# Mutating a nanobody against a SnoaL-like protein

The target is a SnoaL-like protein: MRTPTETMTAYFEGWQRHDAESLRDVLADDVVFDGPMGHVEGVDDNVKSLHGLLSIVTDVTIRQVFADGPDVCTIYDLHTTETDAPMLTVNWAHVVEGRARTIRAIFDPRPLVG

The starting binder is a nanobody: QVQLQESGGGLVQPGGSLRLSCAASGFTFRNYGMSWVRQAPGEGREWVSGILGDTDITDYADSVKGRFTIARDNVKNTLYLLMDSLKSDDTAVYYCAKGGPFIFSRNLGNIQSWGQGTQVTVSS

The predicted pose of the binder on its target:
């Protein structure tokens, strides 16, 4: 069984490969995502959303990872076709049985939404 | 300001078809998930279908799968709903709804803007 850190490493490797469908194996069936763009419930809607988001992502650069038991916090620069500067982003995930069960994204959405 | 204007509703017999349109302005249409949501008399709002921005990613409520088709024209900034094989249970006000950027969700809590609605009545 993957540790919480291994789970989120696989998650961000999927982002770096632009492989949204492979992330289905890293997310719990009942995953809940919250972020400035919205609230997404369930693995199917989350994978659909990842297809959309990854279509504009050009690079993900990890700055730091902190872990405490099931909780993993990843600080990264998100590069997109829609923004001139990378977006400093925090992903806070709670991992259960090797799959992310909740994910919270924290960033300033104004460069993407205007 | 965000504007969503639905059209194409009307009275139709069971088994009939309608095409709803929603003209959108005031935002970068191609970047936002869009939905159709309906409300029958005396009922809560029901998510009908959604389509992600600049992709072919769609989904439908079970009650309309195989009968309804959602589509968008990102050049004309227009959302569509093709409704076939209409039933009396489809009678409702249909709303065009703007979701969040780059996300797909049937959760009505993500809807940022609503149109005024267009009435669809299926009656013999």
């Amino acid at each position: 069984m993957r540790t919480p850190t291994e789970t989120m490493t696989a998650y961000f490797e999927g982002w770096q490969r632009h492989d949204a469908e492979s992330l289905r194996d890293v997310l719990a069936d009942d995953v809940v995502f919250d972020g400035p763009m919205g609230h997404v419930e369930g693995v199917d809607d989350n994978v659909k959303s990842l297809h959309g988001l990854l279509s504009i992502v050009t690079d993900v650069t990890i700055r730091q990872v902190f872990a405490d038991g099931p909780d993993v916090c990843t600080i990264y620069d998100l590069h997109t076709t829609e923004t001139d500067a990378p977006m400093l982003t925090v992903n806070w995930a709670h991992v259960v049985e090797g799959r992310a069960r909740t994910i919270r994204a924290i960033f300033d959405p104004r460069p993407l939404v205007g | 300001q965000v504007q969503l204007q639905e059209s194409g509703g009307g009275l139709v017999q069971p088994g009939g078809s309608l095409r709803l349109s929603c003209a959108a302005s005031g935002f970068t249409f191609r970047n936002y998930g869009m939905s159709w949501v309906r409300q029958a008399p005396g009922e809560g709002r029901e998510w009908v279908s959604g389509i992600l921005g600049d992709t072919d990613i769609t989904d439908y409520a079970d009650s309309v799968k195989g009968r309804f088709t959602i589509a968008r024209d990102n050049v004309k900034n227009t959302l569509y709903l093709l409704m076939d094989s209409l039933k009396s249970d489809d009678t409702a006000v249909y709303y065009c709804a703007k979701g969040g950027p780059f996300i797909f969700s049937r959760n009505l809590g993500n809807i940022q803007s609503w149109g005024q609605g267009t009435q669809v009545t299926v009656s013999s």

The site includes a target strand around His39 and Val40, a helix carrying Asp45, Lys48 and Ile56, and nearby Met37, Glu82, Leu112 and Val113. The nanobody reaches it with three loops. CDR1 pairs Arg30 with target Glu82, CDR2 lies against the helix, and CDR3 presents a hydrophobic run from Pro101 to Phe104.

Every structure and outcome here is predicted; nothing comes from measurement. Each mutant is built from and compared with the best design so far, the incumbent. Residues belong to the nanobody unless marked as the target's.

1. Would F102I and I103S be worth keeping? No, predicted binding declines sharply. In the incumbent's CDR3, Phe102 rests on target Ile56 and Leu112, and Ile103 covers target Met37, Gly38 and Val40. The mutant cannot be placed reliably on the target. Losing hydrophobic bulk is a plausible cause, though either mutation could be responsible.

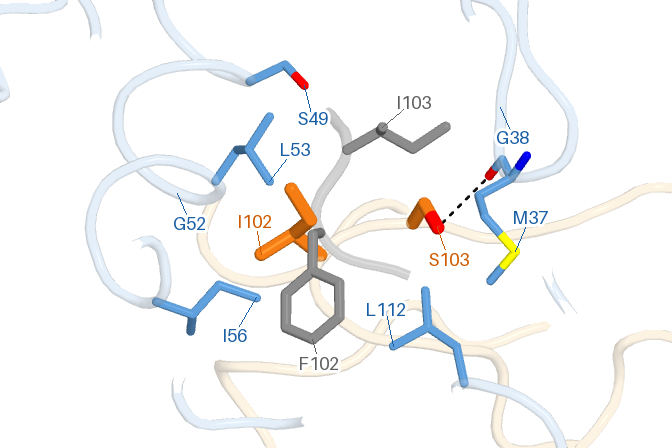
F102I and I103S, with old side chains gray, new ones orange, and target Met37, Gly38, Ile56 and Leu112 among the blue residues. Throughout, dashed lines are the polar contacts of just the one model drawn; only those that persist from model to model count as bonds in the text.

2. Is binding diminished with F102M and S105D? Yes, it is predicted to fall greatly, and no dependable complex emerges. Methionine replaces the ring against target Ile56 and Leu112 with a flexible chain. Ser105, also in CDR3, only grazes target His39, Val40 and Asp45, but an aspartate there might be repelled by that last residue.

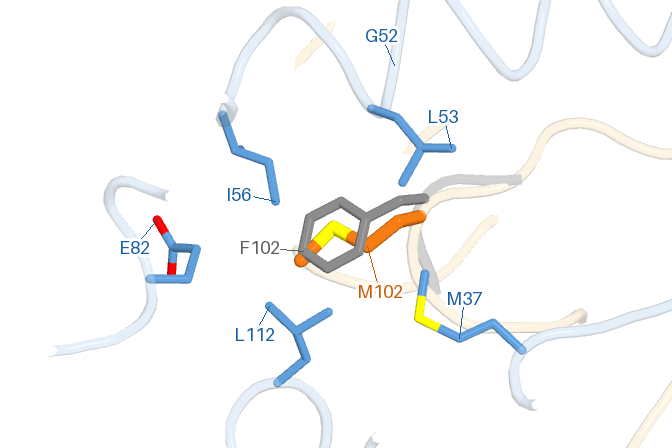
F102M among target Met37, Gly52, Leu53, Ile56 and Leu112.

3. Does the mutant with N31F and D54E hold on more tightly? Yes, its modelled grip strengthens, and it becomes the incumbent. In CDR1, Asn31 hardly reaches target Glu82, whereas Phe31 lies against it. In CDR2, Asp54 has no lasting contact, and the longer Glu54 just brushes target Ser55. The ring's added packing may help, but the two mutations are not tested separately.

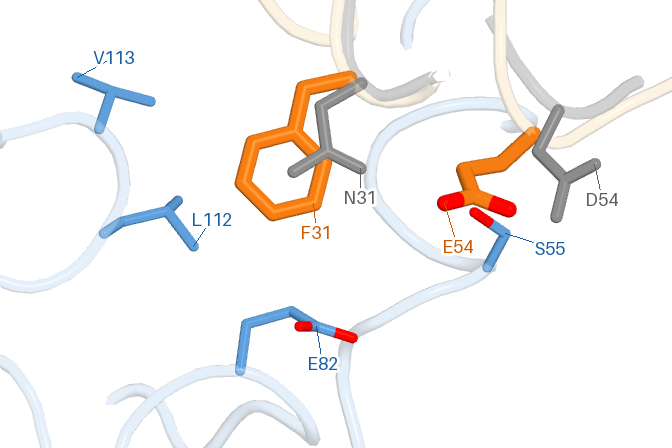
N31F and D54E with target Ser55, Glu82, Leu112 and Val113.

4. If F31H, P101R, I103Y and S105L were adopted, would they be worth keeping? No, computed binding drops steeply. Arg101 trades proline's packing on target Met37 and Val113 for a salt bridge to target Glu82 and a hydrogen bond to the backbone of target Leu112. Tyr103 keeps most of isoleucine's partners and adds target Phe33, while His31 and Leu105 make no stable contact. Arg30 loses its own bridge to target Glu82 and Phe102 leaves target Leu112, so the new contacts may come at the expense of old ones.

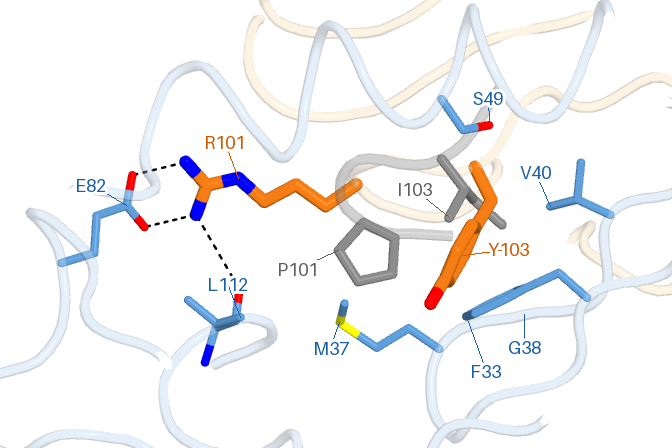
I103Y and P101R with target Phe33, Met37, Val40, Glu82 and Leu112.

5. Do I57T and P101L diminish binding? Yes, the predicted loss is large. In CDR2, Ile57 touches target Lys48 and His51, and the smaller threonine keeps only the lysine. Leu101 retains proline's partners and adds target Leu112, but Arg106 loses its salt bridge to target Asp45. The extra packing apparently fails to cover the losses.

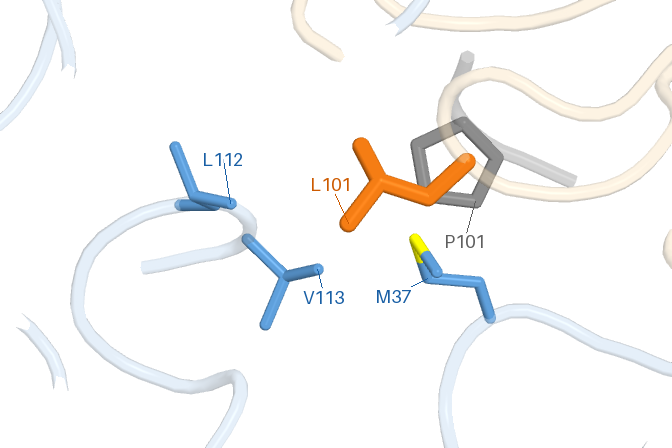
P101L beside target Met37, Leu112 and Val113.

6. Does the G99L mutant grip the target more tightly? Seemingly yes: predicted binding improves, and Leu99 is carried forward. Neither glycine nor leucine at this CDR3 position makes lasting contact with the target. Elsewhere, Phe102 gains target Gly52 and Asn107 hydrogen-bonds to target Glu41, while Ile103 leaves target Ser49. Leucine allows less backbone freedom than glycine, so it may act by settling the loop.

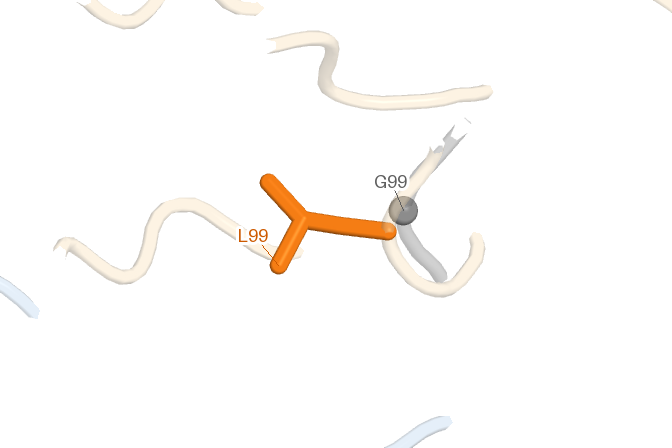
G99L, with no target residue near enough to draw.

7. Would R30H, F102V, R106W and N107H be worth adopting? No, binding is expected to be far weaker. The mutations remove the arginines that pair with target Glu82 and Asp45, replace the asparagine bonded to target Glu41, and shrink the ring lodged among target Met37, Leu53 and Ile56. With no reliable placement for the mutant, its new contacts are unknown.

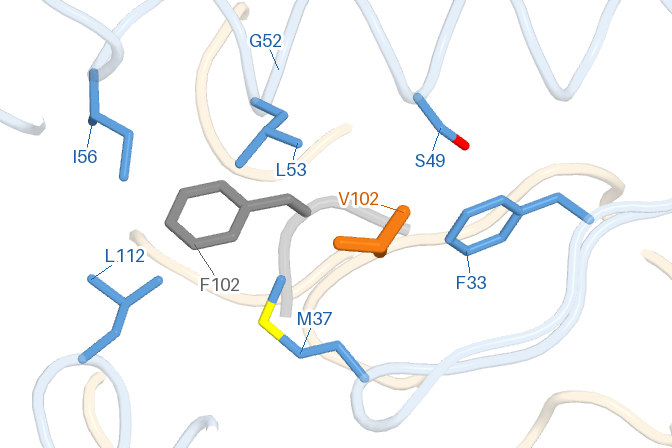
F102V laid onto the incumbent's pose, near target Met37, Leu53, Ile56 and Leu112.

8. Is binding diminished by Y32I, L52H, I103T and S105K? Yes, severely in the prediction, which finds no convincing bound arrangement. Tyr32, Leu52 and Ser105 only skim the target, whereas Ile103 sits against target Met37, Gly38 and Val40. Polar threonine may suit that greasy patch poorly, although any of the other mutations could contribute.

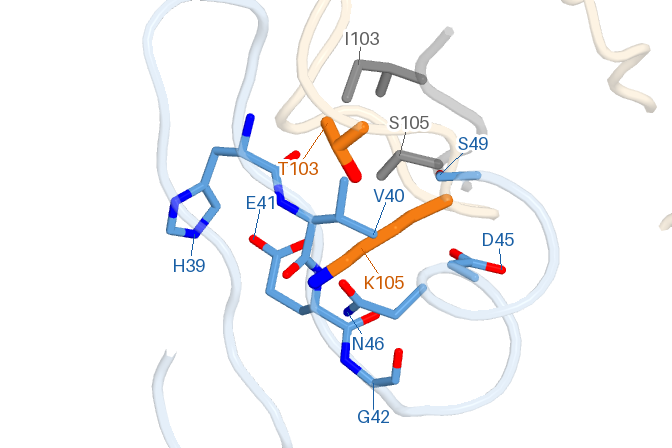
I103T and S105K laid onto the incumbent's pose, near target His39, Val40, Glu41 and Asp45.

9. Does the N107G mutant hold on more tightly? Seemingly not; its modelled grip loosens greatly. Asn107 in CDR3 leans on target Glu41 and hydrogen-bonds to it, and glycine does neither. Arg106 also loses its salt bridge to target Asp45, and Phe102 slips off target Gly52. The asparagine may thus both engage the target and steady its own loop.

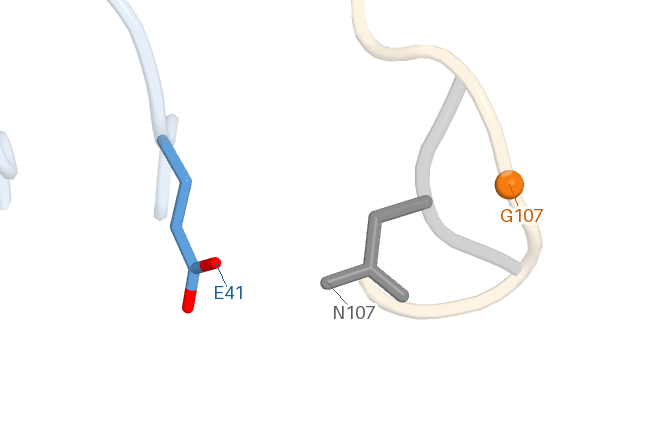
N107G opposite target Glu41.

10. If D59L and F102K were adopted, would binding benefit? No, it is predicted to decline drastically, and the mutant's position is uncertain. Leucine cannot reproduce the salt bridge between Asp59 in CDR2 and target Lys48. Lysine at 102 would bring a charge to the hydrophobic patch around target Leu53 and Ile56. Either could be costly.

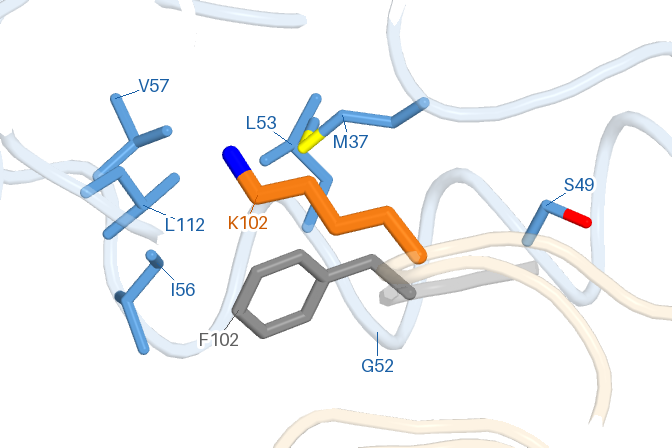
F102K laid onto the incumbent's pose, among target Met37, Leu53, Ile56 and Leu112.

11. Is binding diminished with D59W, G100M, P101I and F102H? Yes, computed binding is far poorer, with no trustworthy complex to inspect. The acid facing target Lys48 is gone, Gly100 gains a side chain near target Met37, and the Pro101 and Phe102 pair loses both proline's rigidity and a nonpolar ring. These effects cannot be separated.

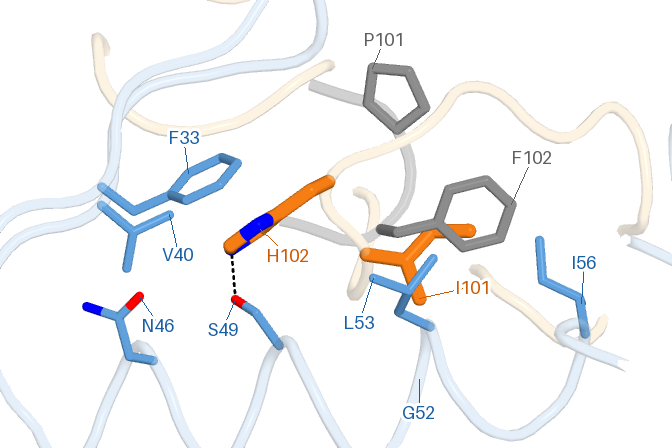
F102H and P101I with target Phe33, Val40, Ser49, Leu53 and Ile56.

12. Does F31Y tighten the hold? Seemingly not; the predicted grip stays similar, and Phe31 remains. Tyrosine lies against target Glu82 as phenylalanine does and adds a hydrogen bond to it. That bond may do little more than repay the cost of taking both partners away from water.

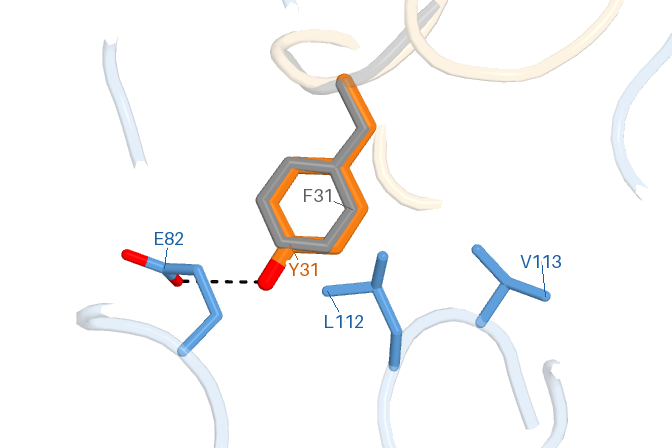
F31Y beside target Glu82, Leu112 and Val113.

13. Would F31H be worth keeping on its own? No, predicted binding declines. Histidine keeps the packing on target Glu82 and also hydrogen-bonds to it, but Phe102 loses target Leu112. Since tyrosine is tolerated, a larger, more hydrophobic ring appears to matter more here than a hydrogen bond.

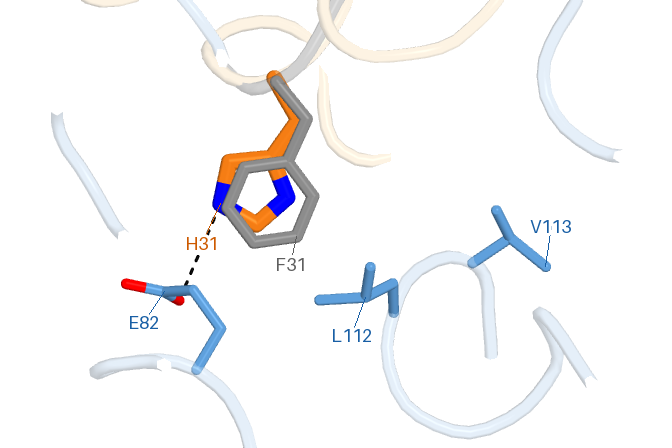
F31H beside target Glu82, Leu112 and Val113.

14. Is binding diminished in the F102G mutant? Yes, by a wide computed margin. Phe102 nestles among target Met37, Gly52, Leu53, Ile56 and Leu112, whereas glycine merely brushes the helix. The nanobody shifts, gaining contacts through Phe31, Tyr32 and Leu52 but losing others, including the Arg30 salt bridge. This lone mutation suggests that the ring anchors the whole arrangement.

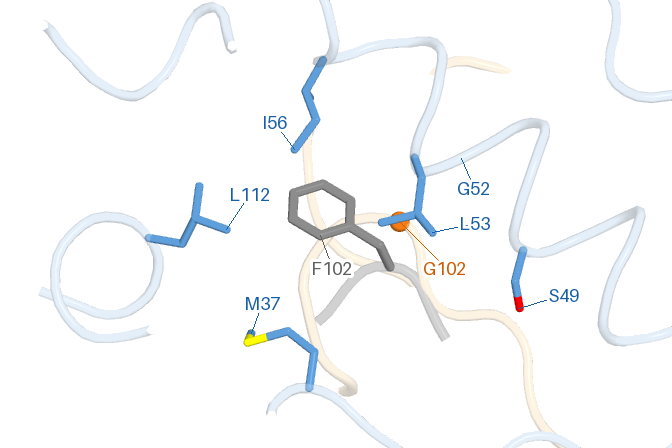
F102G among target Met37, Gly52, Leu53, Ile56 and Leu112.

15. Do D59W, G100D, P101I and R106Y give a tighter hold? Seemingly not; the expected grip is much looser, and no clear binding mode appears. The side chains that form salt bridges to target Lys48 and Asp45 are both replaced, and the loop changes beside target Met37 and Val113. Keeping Phe102 is evidently not enough.

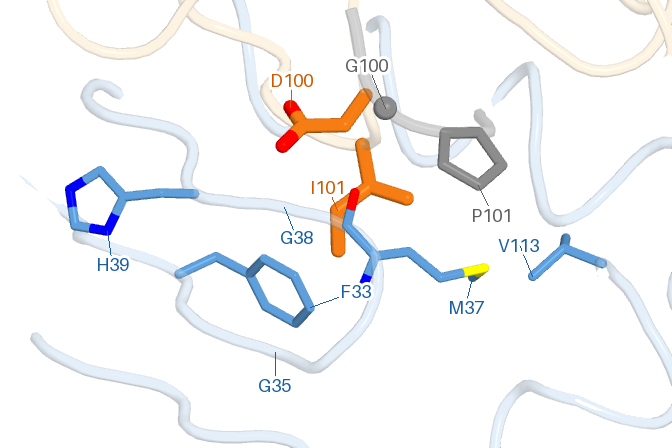
P101I and G100D laid onto the incumbent's pose, near target Met37, Gly38, His39 and Val113.

16. Would D59L alone be worth adopting? No, modelled binding falls heavily. Asp59 lies against target Lys48 and pairs with its charge, while leucine finds no steady partner. Asn107 and Asn110 also lose contacts with target Glu41, and Phe102 with target Gly52. Leucine is similarly branched but neutral, which points to the charge as the useful feature.

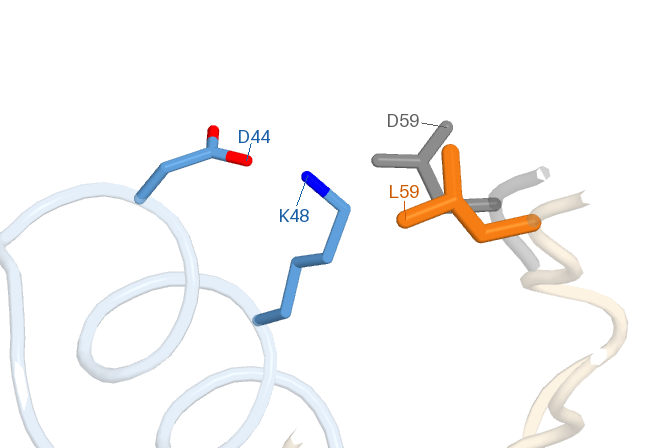
D59L near target Asp44 and Lys48.

17. Is binding diminished by Y32H, M34L, T55G and G109R? No, it is predicted to be enhanced, and all four join the incumbent. Tyr32 in CDR1 grazes target Val113 and Thr55 in CDR2 grazes the helix, but none of the four new residues touches the target steadily. Leu52 now settles on target Ser49 and Gly52, while Phe102 leaves the latter. The contacts do not clearly explain the gain or single out a mutation.

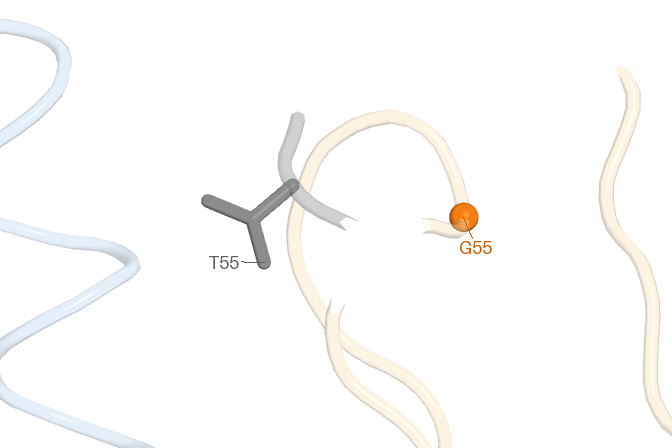
T55G, with the old binder laid onto the new pose and no target residue close enough to draw.

18. Does the mutant with F102M and S105T hold on more tightly? No, its computed grip is far weaker. Met102 keeps target Leu53 and Ile56 but exchanges target Met37 for Gly52. Thr105, like serine, hardly touches the target, and Leu52 and Asn107 each lose some packing. A flexible chain probably fills the patch less well than a flat ring, though threonine may share the blame.

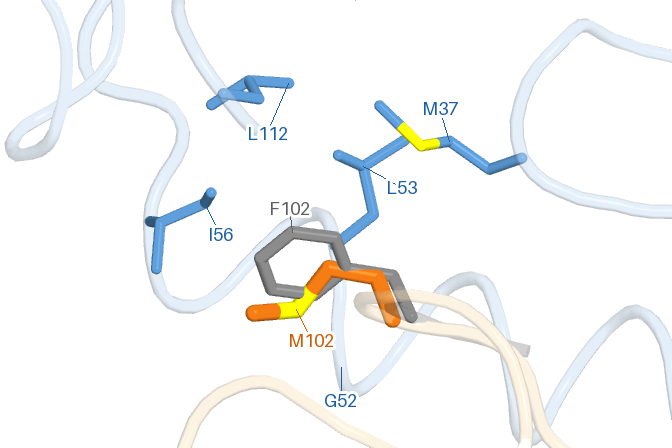
F102M among target Met37, Gly52, Leu53, Ile56 and Leu112.

19. Would T58W and S105N be worth keeping? No, predicted binding declines. Position 58 in CDR2 only skims target Lys48 either way. Asn105 engages more than serine does, touching target Val40 and hydrogen-bonding to target Asp45 and the backbone of target Glu41. Arg109 gains target His39, while Asn110 loses its bond to target Glu41. These mostly added contacts leave the decline unexplained.

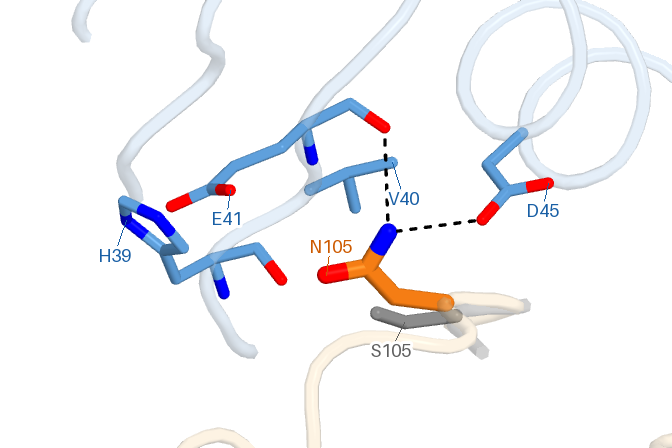
S105N with target His39, Val40, Glu41 and Asp45.

The best design is mutant 17, which carries N31F, Y32H, M34L, D54E, T55G, G99L and G109R. It is predicted to bind far better than the starting nanobody, with a confidently modelled interface.

Its sequence is: QVQLQESGGGLVQPGGSLRLSCAASGFTFRFHGLSWVRQAPGEGREWVSGILGEGDITDYADSVKGRFTIARDNVKNTLYLLMDSLKSDDTAVYYCAKLGPFIFSRNLRNIQSWGQGTQVTVSS

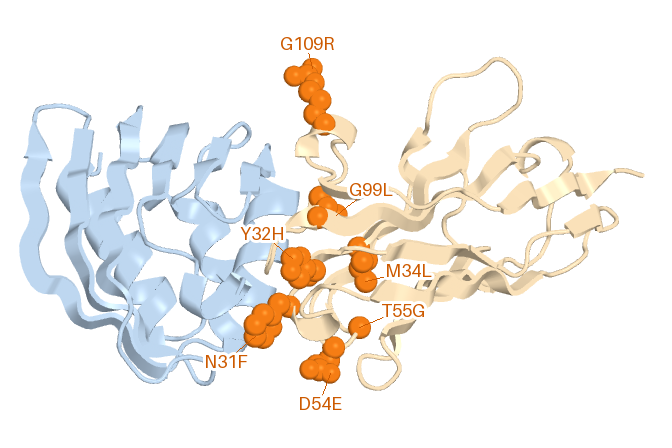
The final complex, with the target pale blue, the binder pale orange and side chains that differ from the start as orange spheres.

What does this target want from a binder? The predictions favor a hydrophobic CDR3 core, with Phe102 against target Met37, Leu53 and Ile56. Pro101 and Ile103 flank it and look worth preserving, although they are only ever mutated alongside other residues. Phe104, never varied, lies on the target helix.

Around that core, the predictions favor matched polar partners. The clearest are Asp59 for target Lys48 and Asn107 for target Glu41, with less direct support for Arg30 and Arg106 opposite target Glu82 and Asp45. Position 31 does best with phenylalanine or tyrosine, and leucine beats glycine at 99 without any steady target contact.

They argue against shrinking the core or making it polar, removing the salt bridges, and assuming that an extra hydrogen bond means tighter binding. Every predicted gain here comes from positions that start with little or no contact, with the core residues left in place.